# A nanobody against the helices of FliT

A glutamate, with its flexible stem and charged tip, stood out beside the leucines and alanines of a largely helical site on the flagellar protein FliT from Thalassomonas. The binder was a nanobody with three binding loops, CDR1 to CDR3. All structures and binding effects here came from computation, not measurement.

Target sequence: MTTEPMQMSAPDLKQELLALIALSEEMLAIAQEEEIDVNLLAEKEQQRSAGVQHFFQAYDKSAYQTEKQLLSTLQQLDRQILTRCNEYKQTVADQLIGFKKNQKAVNAYKGK

Starting nanobody: EVQLVESGGGLVQAGGSLRLSCVASGISFKYSQYAWYRQPPGNERDWVATITPTITEYADSVKGRFTVSRDNAKNTLYLQMNSLEPEDTATYYCWDGNKQIWGQGTLVTVSS

Numbering ran sequentially along each chain, without an antibody scheme. Each step made one change to the best nanobody so far, called the reference.

## Around the binding loops

The first step put threonine in place of Ile55, in CDR2. The starting design had no reliable pose, so the isoleucine had no known partners. Predicted affinity stood below that of the reference, and the pose remained uncertain.

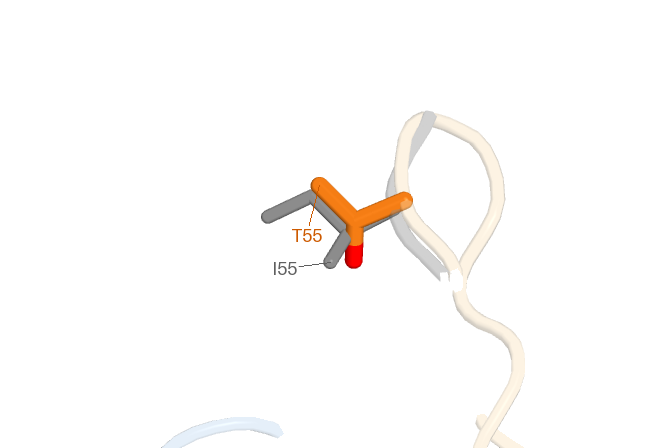
Thr55 replacing isoleucine, with the old binder laid onto the new pose and no target residue near enough to draw; close-ups show old side chains gray, new ones orange and target residues blue. Only one of the repeated predictions is pictured each time, with dashes for its possible hydrogen bonds; some don't hold up in repeat predictions, and the text doesn't count them.

Next came proline in place of Gly97, a CDR3 residue whose contacts were also unknown. Computed affinity fell. Proline restricts a backbone that glycine leaves flexible, but no dependable pose emerged to support that explanation.

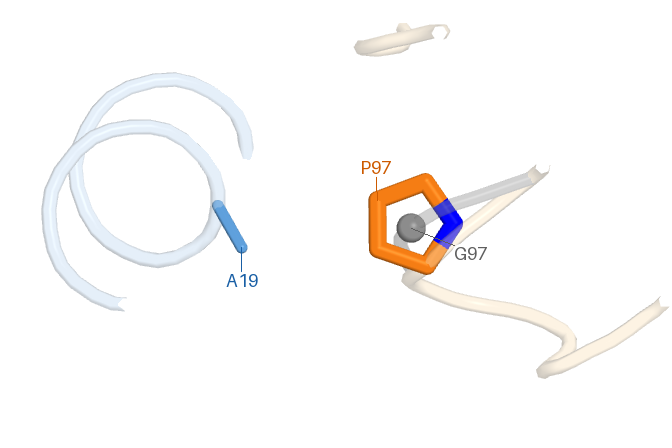
Pro97 replacing glycine, with target Ala19.

Glutamate in place of Tyr31, likewise without assigned partners, brought a charge into CDR1. It was predicted to be worse than the reference, and there were no trustworthy contacts to explain why.

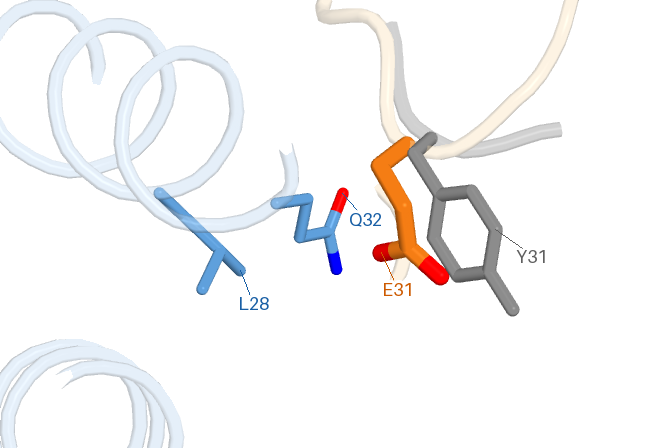
Glu31 replacing tyrosine, with target Leu28 and Gln32 and the old binder laid onto the new pose.

Threonine in place of Ile101 made CDR3 more polar at another position of unknown contacts. The model rated binding about the same. The pose stayed unresolved, and isoleucine was kept.

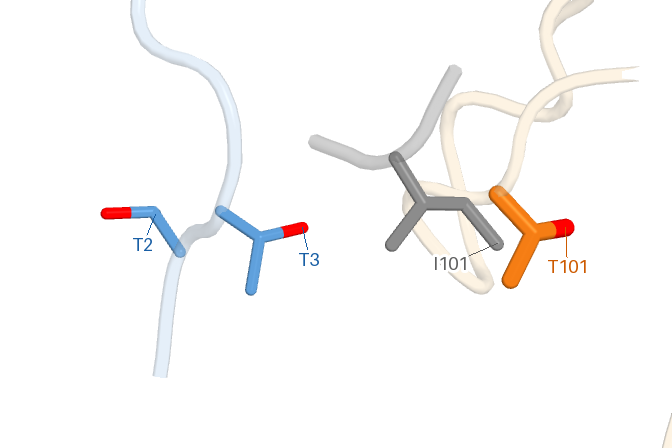
Thr101 replacing isoleucine, with target Thr2 and Thr3.

The next step tried glutamine in place of Ile55, whose partners were still undefined. Predicted affinity came out below the reference, again without a credible pose. Two polar replacements had lost ground, suggesting that this position preferred a hydrocarbon.

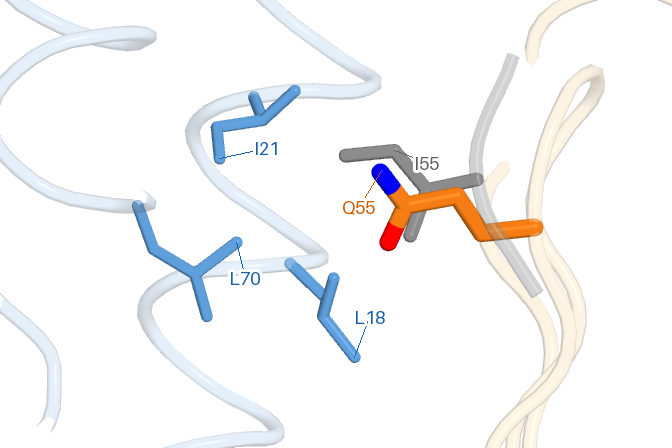
Gln55 replacing isoleucine, with target Leu18, Ile21 and Leu70.

Isoleucine in place of Asn98 removed an amide of uncertain role from CDR3. Computed affinity rose sharply, and this design became the reference. A well-defined pose appeared, with Ile98 resting against target Ala19. A nonpolar side chain probably suited alanine's methyl group, which offers an amide no hydrogen bond.

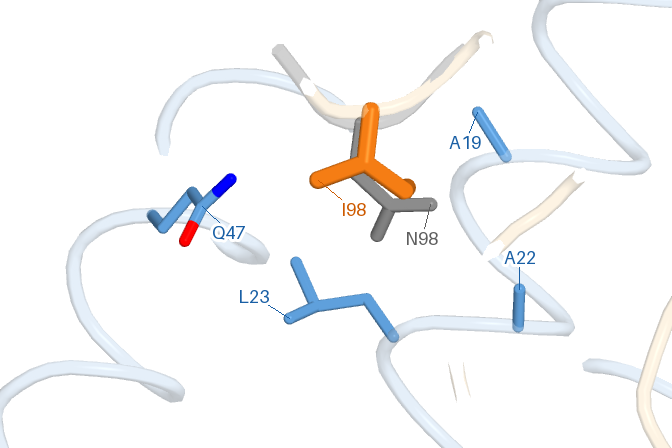
Ile98 replacing asparagine, with target Ala19, Ala22, Leu23 and Gln47.

## CDR1 and CDR2 along the helix

Valine in place of Ile55 shortened a side chain that now lay against target Leu18 and Ile21. It was predicted to be better than the reference and was carried forward. Val55 kept the Leu18 contact but no longer reached Ile21, so contacts alone did not explain the gain. A compact hydrocarbon may have fitted more easily, without the polarity of threonine or glutamine, although those two had been tested before Ile98 was present.

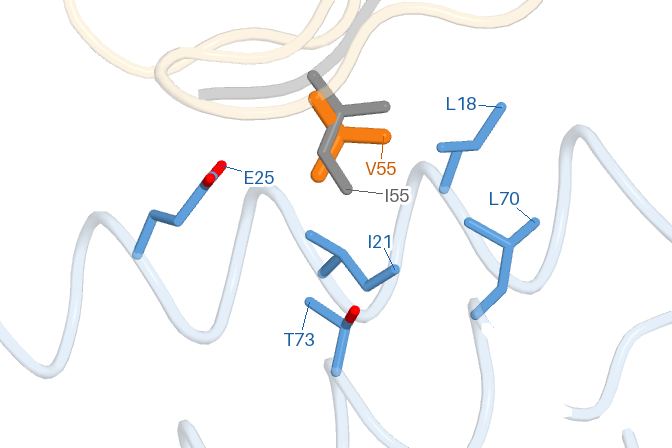
Val55 replacing isoleucine, with target Leu18, Ile21, Glu25, Leu70 and Thr73.

Isoleucine in place of Ser32 enlarged a CDR1 residue that only grazed target Ala22. The modelled interface weakened greatly, and the pose became unreliable. The branched side chain may have crowded the loop.

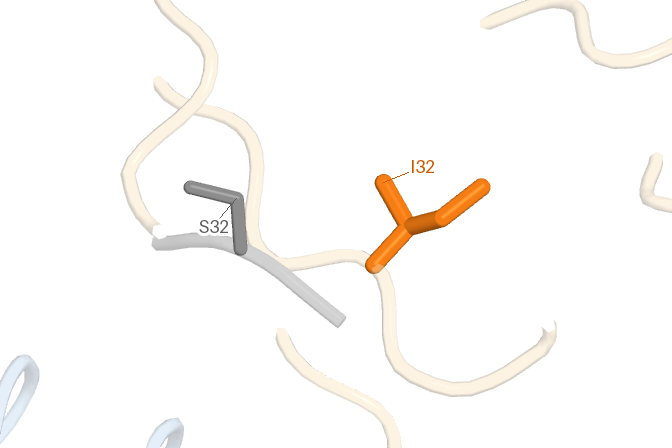
Ile32 replacing serine, with no target residue near enough to draw.

Asparagine in place of Ser32 offered a polar alternative at that same glancing contact. Predicted affinity stood below that of the reference. Asn32 still only brushed target Ala22. Since both larger residues had lost ground, serine's small size probably mattered.

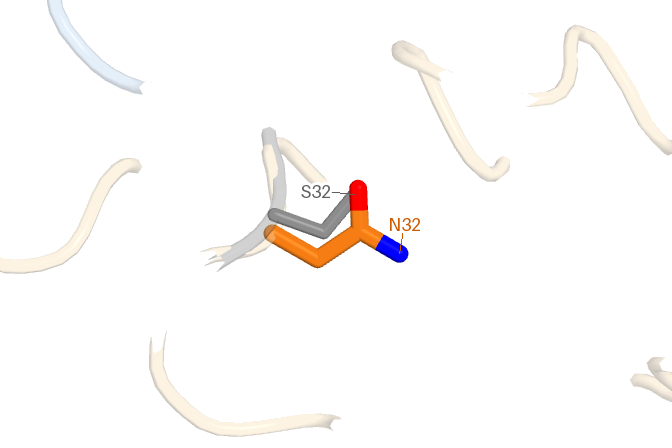
Asn32 replacing serine, with no target residue near enough to draw.

Serine in place of Thr52 removed one methyl group from CDR2. The threonine had touched target Leu18 and Ala22 and formed a hydrogen bond with target Glu25. Computed affinity fell steeply, and no convincing pose remained. Serine still had a hydroxyl, so the methyl had probably supplied packing and held that hydroxyl in position.

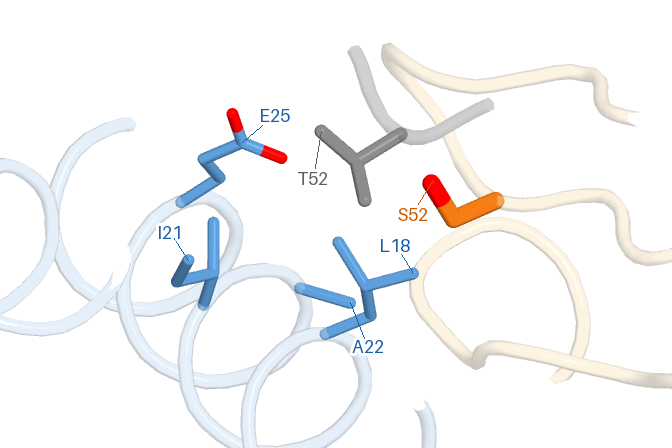
Ser52 replacing threonine, with target Leu18, Ile21, Ala22 and Glu25.

Phenylalanine in place of Tyr31 took the hydroxyl off a ring lying against target Glu26 and Ala29. The prediction was about equivalent to the reference, so tyrosine stayed. Phe31 kept both contacts, suggesting that the ring did the work.

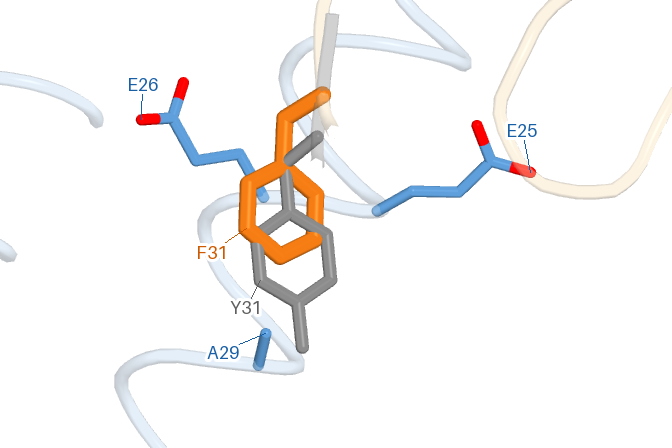
Phe31 replacing tyrosine, with target Glu25, Glu26 and Ala29.

Aspartate in place of Tyr31 exchanged the ring on target Glu26 and Ala29 for a short acid. The model indicated a much weaker interface, with no reliable pose. Lost packing and repulsion from the target's glutamates were plausible causes, consistent with the earlier result for glutamate here.

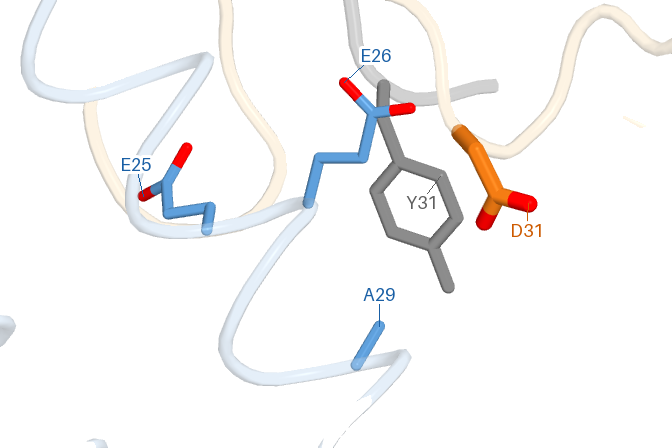
Asp31 replacing tyrosine, with target Glu25, Glu26 and Ala29.

## The target's Gln15, Glu25 and the surface between

Leucine in place of Gln33 removed a CDR1 amide. The glutamine had hydrogen-bonded to both the backbone and side chain of target Gln15 while touching target Leu18 and Ala19. Predicted affinity stood far below the reference, and the pose was no longer dependable. Leucine could offer packing, but its inability to make those hydrogen bonds probably cost more.

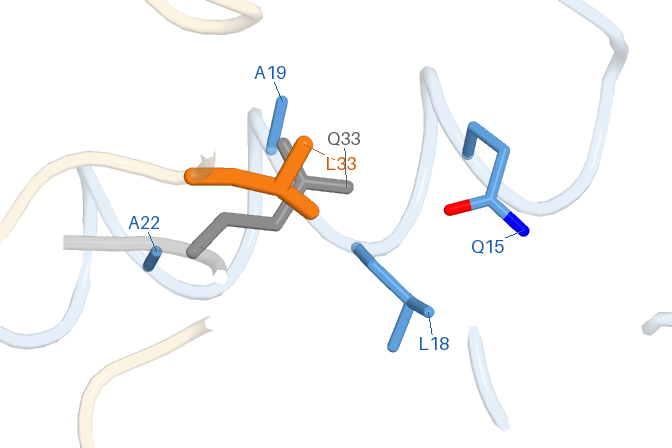
Leu33 replacing glutamine, with target Gln15, Leu18, Ala19 and Ala22.

Asparagine in place of Thr50 altered a CDR2 residue that hydrogen-bonded to target Gln15 and nestled against it and target Leu18. Computed affinity dropped sharply, leaving the pose in doubt. Polarity alone was evidently insufficient: threonine's short, branched shape probably placed a hydroxyl and a methyl where each was useful.

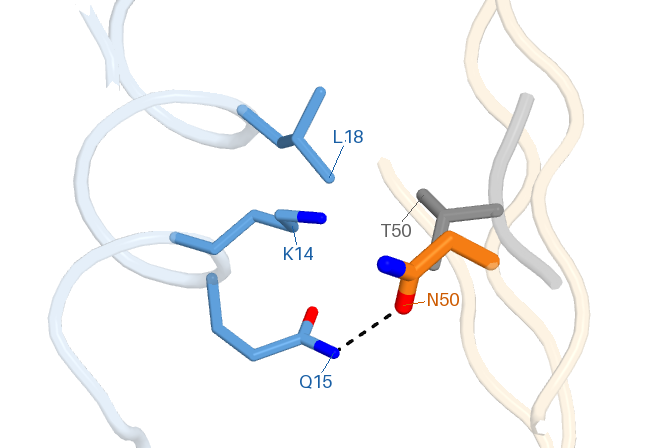
Asn50 replacing threonine, with target Lys14, Gln15 and Leu18.

Valine in place of Pro53 changed a CDR2 residue that leaned on target Glu25. It was predicted to be better than the reference and was adopted. Val53 kept that contact and added a backbone hydrogen bond to Glu25. Proline has no backbone NH to donate, so restoring one likely explained the gain.

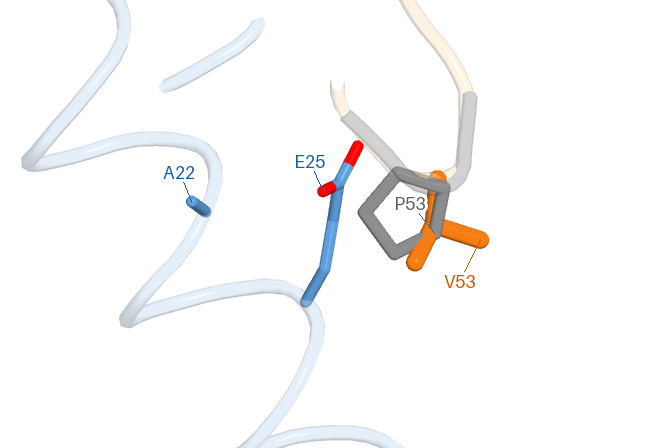
Val53 replacing proline, with target Ala22 and Glu25.

Leucine in place of Ile98 moved the branch of a side chain that by now touched target Ala19 and Leu23. Modelled binding was about unchanged, and isoleucine was retained. Leu98 kept both contacts and also reached target Ala22. Nonpolar character seemed to matter more here than exact shape.

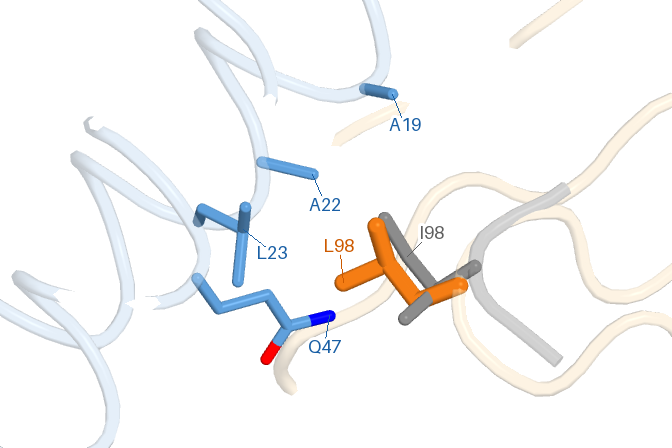
Leu98 replacing isoleucine, with target Ala19, Ala22, Leu23 and Gln47.

Glutamate in place of Thr50 lengthened and charged the residue that bonded to target Gln15 and touched target Leu18. Predicted affinity stood far below the reference. Glu50 still met Leu18, but its hydrogen bond was gone and the pose shifted. The binder's Gln33 also lost a hydrogen bond to Gln15, and its Ile98 left target Ala19. As with asparagine, a larger side chain probably did not fit this spot.

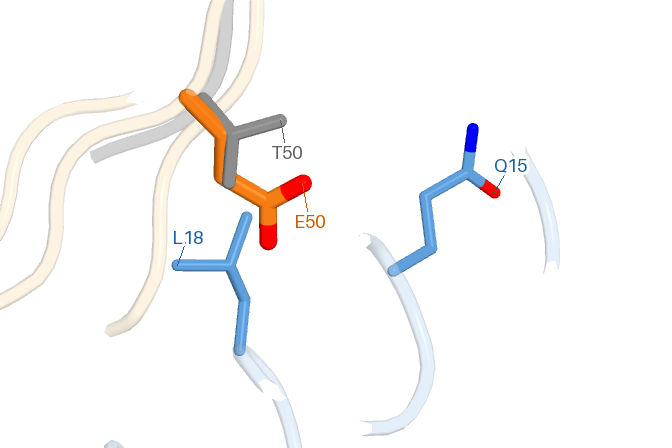
Glu50 replacing threonine, with target Gln15 and Leu18.

## The interface as a whole

The best design carried Ile98, Val55 and Val53. It had a confidently modelled interface and was predicted to bind far better than the start.

Final nanobody: EVQLVESGGGLVQAGGSLRLSCVASGISFKYSQYAWYRQPPGNERDWVATITVTVTEYADSVKGRFTVSRDNAKNTLYLQMNSLEPEDTATYYCWDGIKQIWGQGTLVTVSS

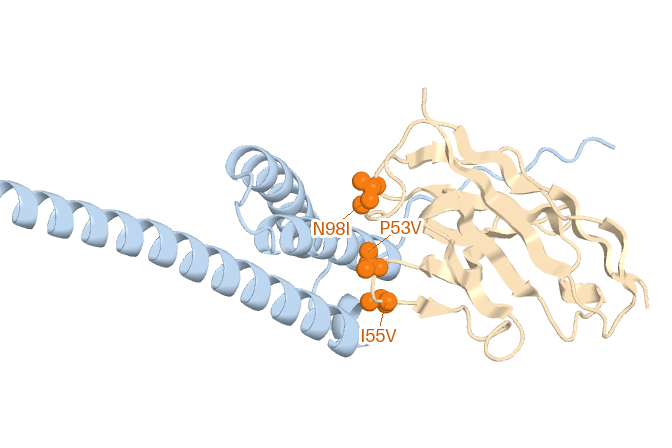
The final complex, with the target pale blue, the binder pale orange and side chains that differ from the start as orange spheres.

The predictions favored hydrogen bonds at two polar anchors on FliT, with nonpolar packing between them. Target Gln15 was best served by the binder's Gln33 and Thr50. Target Glu25 took hydrogen bonds from the binder's Thr52 and Thr54 and from the backbone at position 53, where valine was preferred to proline. The binder's Trp47, Trp95 and Glu57 also contributed contacts, the last forming a salt bridge with target Lys14, but neither they nor Thr54 were varied.

For packing, the predictions favored isoleucine or leucine at binder position 98, against target Ala19 and Leu23. They preferred valine at 55, which touched target Leu18 and Ile21 in the final model, and an aromatic ring at 31, over target Glu26 and Ala29. They argued against acids at 31, polar residues at 55, extra bulk at 32 or 50, and removing either the amide of Gln33 or the methyl of Thr52.